Designing a nanobody against a DUF6950 domain-containing protein

The target is a DUF6950 domain-containing protein from unclassified Caudoviricetes: MNYINILEKYNFQELEYGKNDCNIQFLECFEPNIYKEILGRYKTELGGARKAKQLCGYMSIKELVLDNPNIYKPIDVNFVRYGDFFVNNHHIAICLGDKTFAYVDGHFRVVDTKIFTDDVKFKPYRKDI

The starting nanobody, numbered sequentially along its chain: QVQLVESGGGSVQAGGSLRLSCAASGYTDKIYIMGWFRQAPGKEREGVAALNTRDGSTYYADSVKGRFTVSLDNAKNTVYLQMNSLKPEDTALYYCAAGPYPTRPPLSRALYYYWGQGTQVTVSA

A model of the two together, with the target as the first chain:
């Protein structure tokens, strides 16, 4: 899977719920069928949670990841690699190797992965399927 | 990768029966649900029936309850759809699908990762 190609359109873009937010980016990379059904269908964070609950039974990506350990495995921060992702209570960041795609200072862009591996609030996962 | 191959489609008169088969191959150890979807011309693909591969629970669209039965042969990794009392409204391309999410809306197409090519069912009046 070429996550760099998928994420390129979001680079240096501002947040727009339902079109360009970390949930939409995650879904395009990891759950494209959910992405296709939900893209453009909400305009607020609460509206997104409501639509996701209706479509797939989960209100957030964090809930989806935590409830499905058969699909999404926790990863030791020392072994994080391209295609892994970080989750905290509010945000998702997608690991592209030594750089990670994330929301920083009002825009989505790449930053050093070490920012996330050094932050205990961000937990790394890998899709294993 | 999982590959799904449907068979058993065909033409039948109203009131007749057909049995669809879907053989799954590849890395099936992460498949927790298998289901049948259908798409009539000009309509959205809709869920028909699904089966949880771990506990055997089955789910049906209201339009087919009492007429269709989904079942699984674990030894062959094959799911079946027995369709009885067929109606012209059942005419559609029938797809087998499989996915890893056993506990969320079992007939939501967004939760299925793997899809077959489809088999045509035609029910004449």
């Amino acid at each position: 899977m070429n996550y760099i190609n998928i994420l390129e359109k979001y680079n240096f873009q501002e947040l727009e719920y339902g079109k360009n937010d970390c949930n939409i980016q995650f879904l395009e990379c990891f759950e494209p069928n959910i992405y296709k059904e939900i893209l453009g269908r909400y305009k607020t964070e609460l509206g997104g949670a409501r639509k996701a609950k209706q479509l797939c039974g989960y209100m957030s990506i964090k809930e989806l990841v935590l409830d499905n350990p058969n699909i999404y495995k926790p990863i030791d921060v020392n072994f994080v690699r391209y295609g892994d992702f970080f989750v905290n209570n509010h945000h998702i960041a997608i690991c592209l190797g030594d750089k990670t795609f994330a929301y920083v200072d009002g825009h989505f862009r790449v930053v050093d992965t070490k920012i996330f591996t050094d932050d205990v609030k961000f937990k790394p996962y890998r899709k294993d399927i | 990768q999982v590959q799904l191959v449907e068979s058993g489609g065909g033409s039948v008169q109203a009131g007749g029966s057909l049995r669809l088969s879907c053989a799954a191959s590849g890395y099936t150890d992460k498949i927790y649900i298998m289901g049948w979807f259908r798409q009539a011309p000009g309509k959205e693909r809709e869920g028909v029936a699904a089966l949880n591969t771990r506990d055997g629970s089955t789910y049906y669209a209201d339009s087919v309850k009492g007429r269709f039965t989904v079942s699984l042969d674990n030894a062959k990794n094959t799911v079946y759809l027995q369709m009885n009392s067929l109606k012209p409204e059942d005419t559609a391309l029938y797809y087998c699908a499989a996915g890893p999410y056993p506990t969320r809306p079992p007939l939501s197409r967004a939760l299925y990762y793997y899809w077959g090519q489809g088999t045509q069912v035609t029910v004449s009046a």

All structures and outcomes here are computed predictions, untested by experiment.

What does P102I/R109H/A110V do in the binder's CDR3 loop? P102 has no stable partner, R109 forms a salt bridge with target E37, and A110 rests on target I34 and L55. Predicted affinity rises, and this design becomes the baseline. V110 extends its reach to target N33 and E37, while H109 only grazes E37 and I102 brushes target Y58 and N68. Binder P100 gains a backbone hydrogen bond to target N70, and binder P105 leaves target C56. Valine may fill its site better than alanine, though the mutations share the credit.

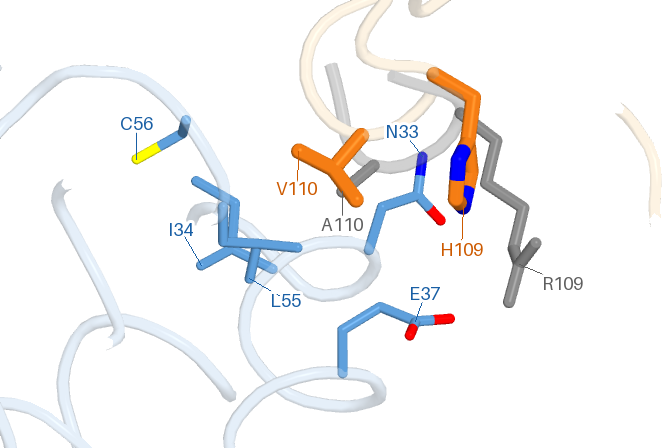
A110V and R109H near target N33, I34, E37 and L55, with old side chains gray, new ones orange and target residues blue. Each close-up shows one of several predicted models, with close polar atoms joined by dashes; the discussion ignores those that don't recur across predictions.

How does Y32F/L111I/Y113N fare? In CDR1, Y32 lies against target N70. In CDR3, L111 touches target I34 and C56, while Y113 hydrogen-bonds to target E31 and K127 and leans on I129. Predicted affinity falls sharply, and no reliable pose emerges. Losing the Y113 ring is the most drastic chemical change, so it is a reasonable suspect.

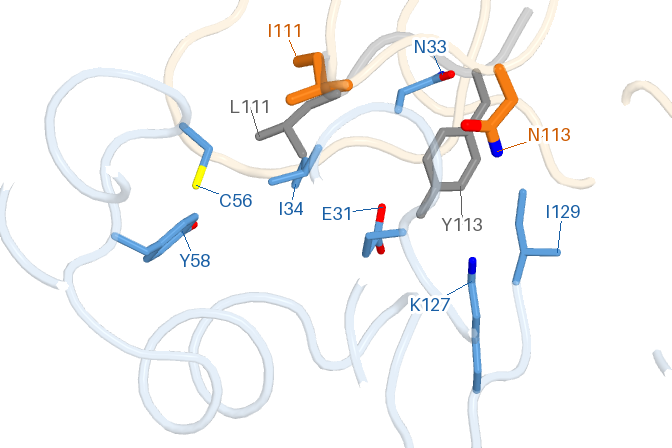
Y113N and L111I near target E31, I34, C56, K127 and I129.

What about P100L/Y113F? P100 meets target N70 and I71, and the Y113 ring lies against target E31, K127 and I129. The calculation strongly disfavors the pair and cannot place the binder with confidence. Phenylalanine lacks the hydrogen-bonding hydroxyl, and leucine lacks proline's backbone restraint; either could matter.

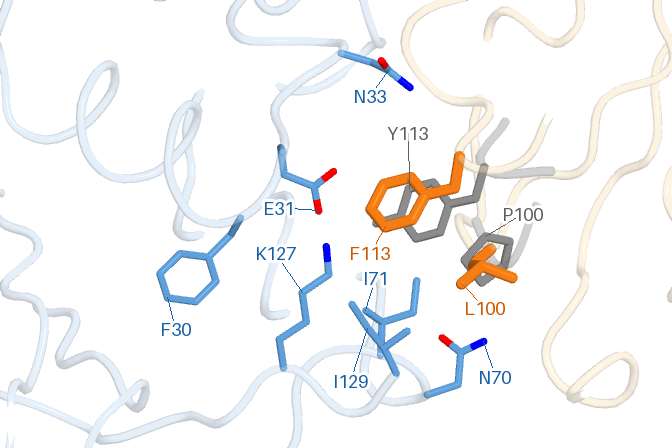
Y113F and P100L near target E31, N70, I71 and K127.

What happens with P100K/I102F/Y113E? The proline sits on target I71, the isoleucine skims Y58 and N68, and the tyrosine bonds to E31 and K127. Predicted affinity drops steeply, leaving the pose uncertain. A glutamate at 113 may be repelled by target E31.

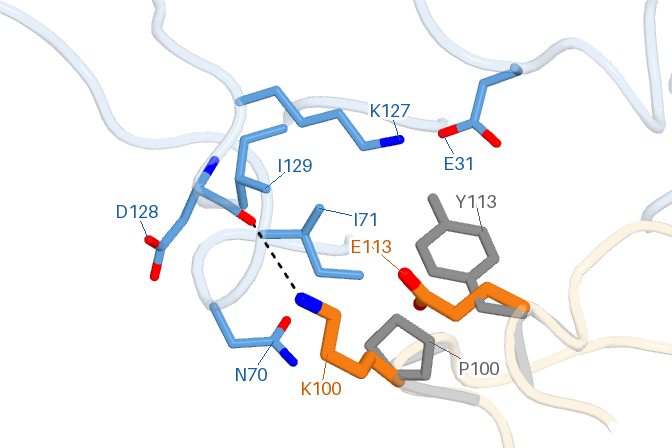
P100K and Y113E near target E31, I71, K127 and I129.

How does L111D/Y112I compare, given that L111 covers target I34 and C56 and Y112 hardly reaches target N33? It is heavily disfavored, with no dependable model of the complex. Putting a charge against a nonpolar patch is probably costly, since aspartate must shed water there.

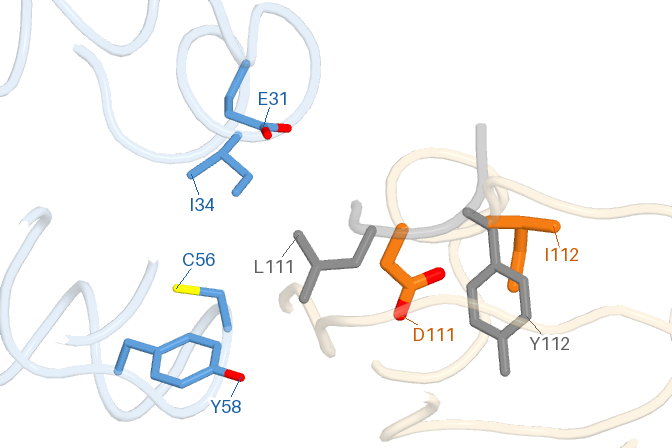
L111D and Y112I near target E31, I34, C56 and Y58.

What follows from Y32L/V110T? Y32 contacts target N70, and V110 nestles among target N33, I34, E37 and L55. Predicted affinity falls a long way, and the binding geometry is unresolved. Threonine has nearly valine's shape, but its hydroxyl may suit I34 and L55 poorly. The mutation at 32 could also contribute.

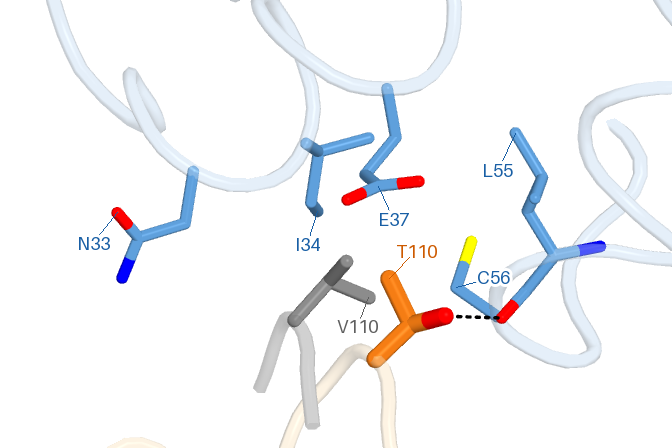
V110T among target N33, I34, E37 and L55.

Where does K30R/L111Q lead? K30 in CDR1 forms a salt bridge with target D128, bonds to its backbone and touches I129, close to the like-charged K73. L111 lies on target I34 and C56. This design is strongly disfavored and yields no trustworthy pose. Glutamine may be too polar for its patch, or the larger arginine may crowd target K73.

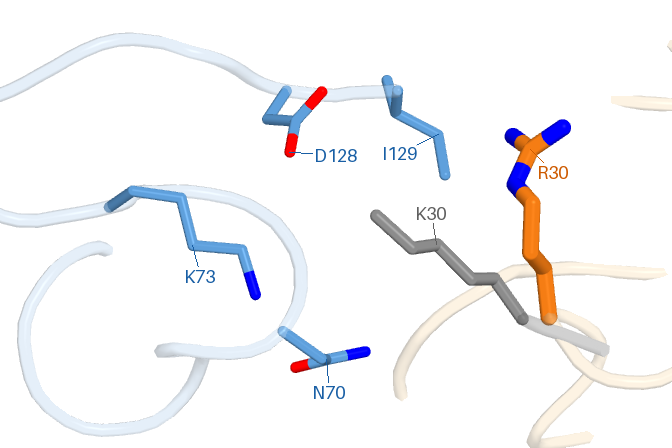
K30R, laid onto the baseline pose, near target N70, K73, D128 and I129.

And S108M/L111Y? S108 in CDR3 hydrogen-bonds to the backbone of target L55, next to where L111 meets target C56. Computed affinity is far lower, with the binder's placement in doubt. Both replacements are bulkier and may not fit, and methionine lacks serine's hydroxyl.

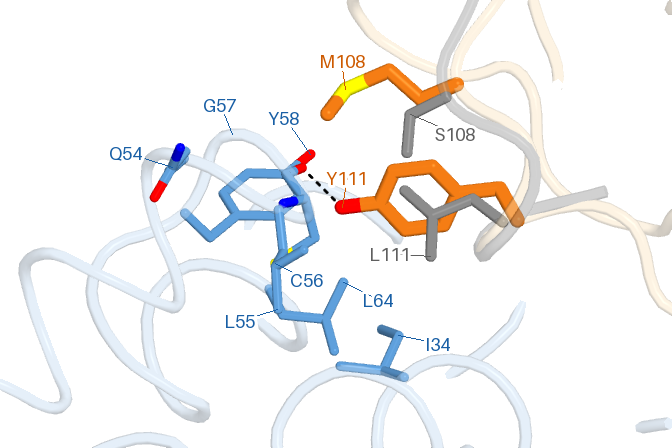
L111Y and S108M near target I34, L55, C56 and Y58.

What should we expect of K30V/P100L/I102T? K30 pairs with target D128, P100 contacts target N70 and I71, and I102 lightly touches target Y58 and N68. The result is a large fall in predicted affinity, without a settled pose. The lost charge may matter, and P100L has now appeared in two disfavored designs, although never alone.

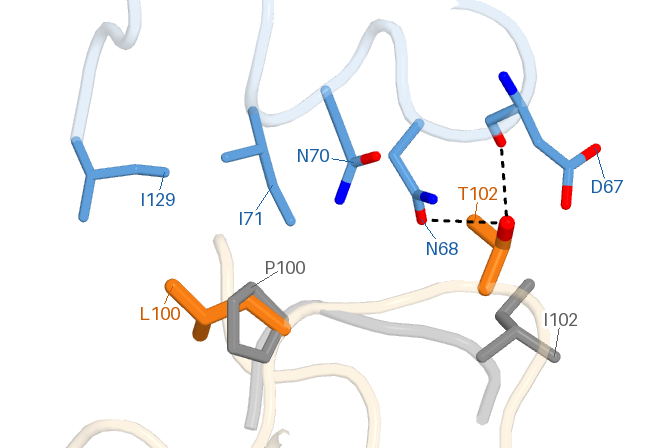
P100L and I102T near target N68, N70, I71 and I129.

How does the calculation treat Y32D/Y113D, which replaces the tyrosine on target N70 and the one bonded to target E31 and K127? It disfavors the design by a wide margin and offers no credible pose. Aspartate at 113 is probably too short to reproduce the ring's packing, and it shares the charge of E31.

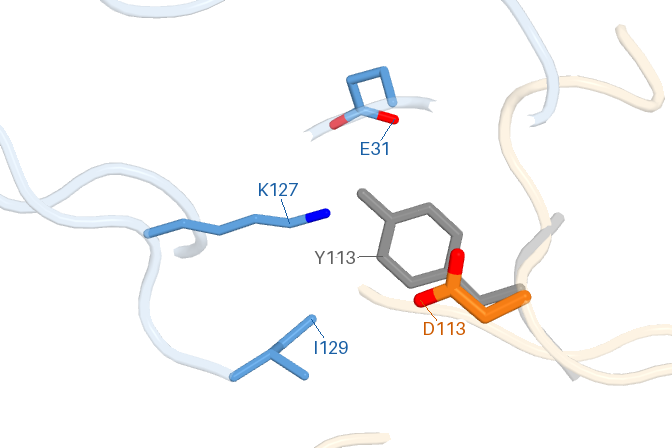
Y113D near target E31, K127 and I129.

What comes of R104H/P105D, in the middle of CDR3? R104 shares a backbone-to-backbone hydrogen bond with target G57, and P105 just reaches target Q54. Predicted affinity plunges, and the complex is poorly defined. These contacts do not explain the loss, since histidine could make the same backbone bond.

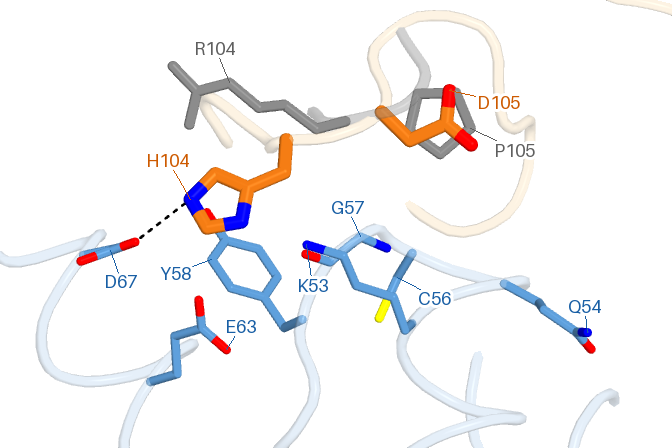
R104H and P105D near target Q54, G57, E63 and D67.

Which way does R104Y/L111Q go? R104 holds target G57 through its backbone, and L111 covers target I34 and C56. The design is strongly disfavored, with no clear binding arrangement. The recurrence of L111Q suggests a cost to polarity there, but neither design isolates it.

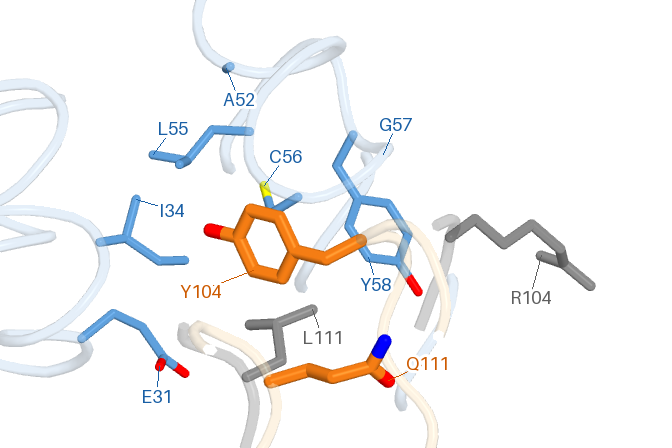
R104Y and L111Q, laid onto the baseline pose, near target I34, C56, G57 and Y58.

What is the effect of Y101D/Y112L/Y113F? Y101 in CDR3 hydrogen-bonds to target E31 and Y72 and lies against L64, N68 and I71. Y112 grazes target N33, and Y113 bonds to target E31 and K127. Predicted affinity falls greatly, and no new contacts can be trusted. Aspartate at 101 seems ill suited to nonpolar and acidic neighbors, and the Y113 hydroxyl is missing again.

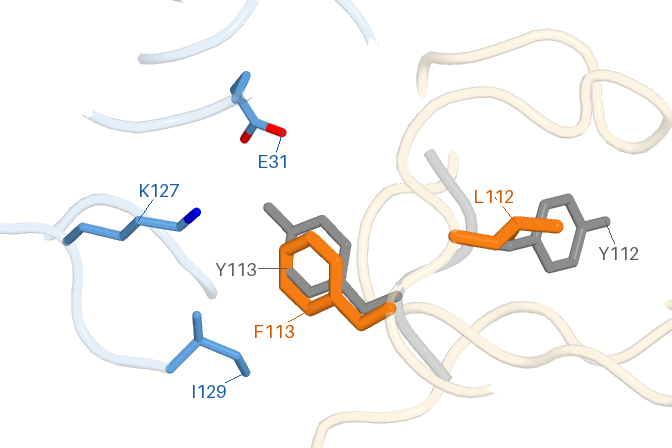
Y113F and Y112L, laid onto the baseline pose, near target E31, K127 and I129.

How does P105I/Y112P turn out? P105 brushes target Q54, and Y112 makes light contact with target N33. The calculation strongly disfavors this design and finds no convincing position for the binder. Such slight contacts explain little, though proline at 112 may distort the backbone.

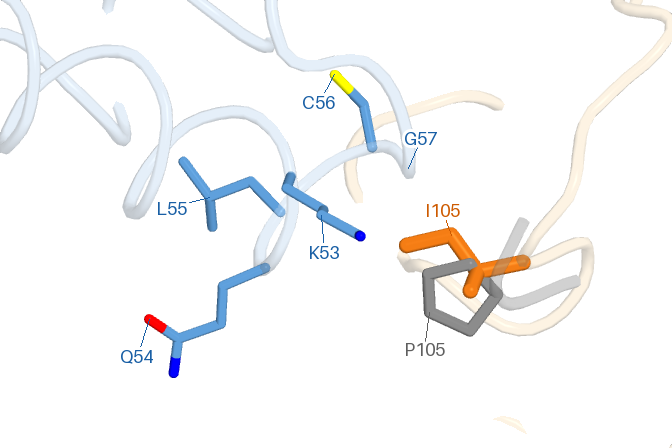
P105I near target Q54, L55, C56 and G57.

What does Y101M/P105A bring? Y101 bonds to target E31 and Y72 from its seat on L64, N68 and I71, while P105 skims target Q54. The calculation favors this design, which becomes the baseline. M101 gives up the hydrogen bonds but stays against N68 and I71, and A105 settles on target C56. Binder R104 now lies against target G57 and E63 and forms a salt bridge with D67. The tyrosine's bonds thus appear dispensable here, and a small alanine in place of the proline may let the loop sit better.

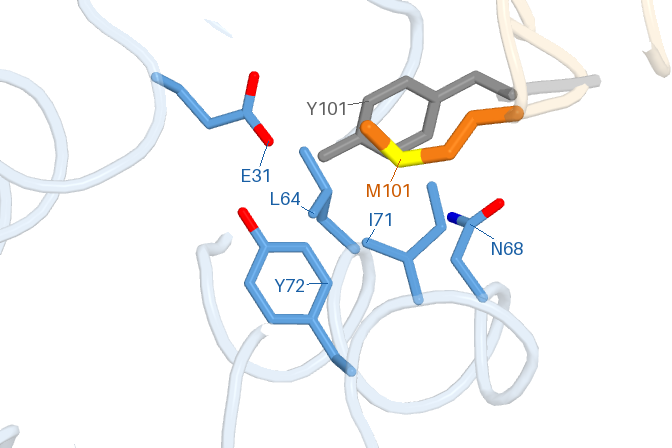
Y101M near target E31, L64, N68, I71 and Y72.

What results from I33Y/L111V? Binder I33 in CDR1 has no lasting contact with the target, and L111 touches target I34 and C56. Predicted affinity rises greatly, and both mutations are kept. Y33 also lacks a stable partner, and V111 retains only C56. Binder Y32 leaves target N70, P100 loses its bond to that residue, and M101 leaves target N68. The contacts do not explain the gain; either mutation might act by shaping the loops.

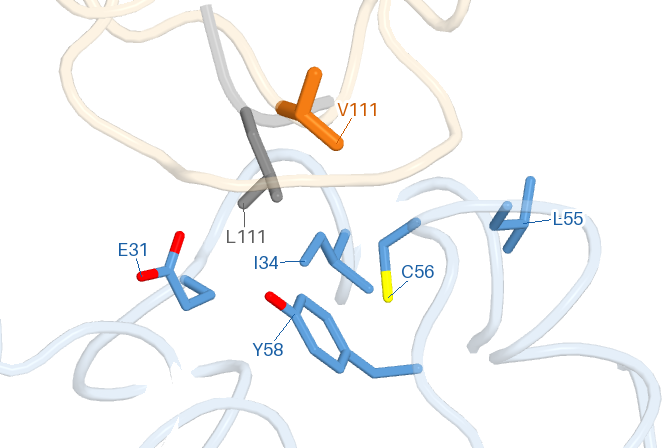
L111V near target I34, L55, C56 and Y58.

The best design overall, I33Y/Y101M/P102I/P105A/R109H/A110V/L111V, has a confident modelled interface and far higher predicted affinity than the start: QVQLVESGGGSVQAGGSLRLSCAASGYTDKIYYMGWFRQAPGKEREGVAALNTRDGSTYYADSVKGRFTVSLDNAKNTVYLQMNSLKPEDTALYYCAAGPMITRAPLSHVVYYYWGQGTQVTVSA

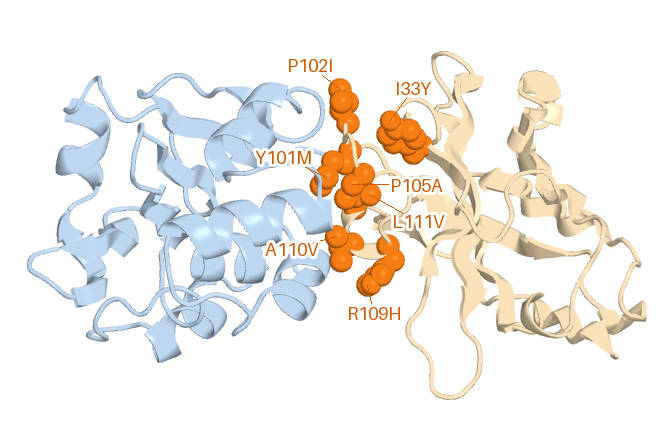
The final complex, with the target pale blue, the binder pale orange and side chains that differ from the start as orange spheres.

So what does this target want? The predictions favor an interface carried mainly by CDR3. Compact nonpolar side chains suit binder positions 110 and 111, facing target I34, L55 and C56, with a small alanine at 105 also against C56. Binder P100 and M101 cover target L64, I71 and I129. Among polar contacts, the favored designs keep Y113 bonded to target E31 and K127 and S108 bonded to the backbone of target L55, and they retain K30 beside the target's C terminus. The predictions argue against replacing Y113 or P100, and against polar, charged or aromatic residues at 111, though each of these lessons comes from mutations made in combination.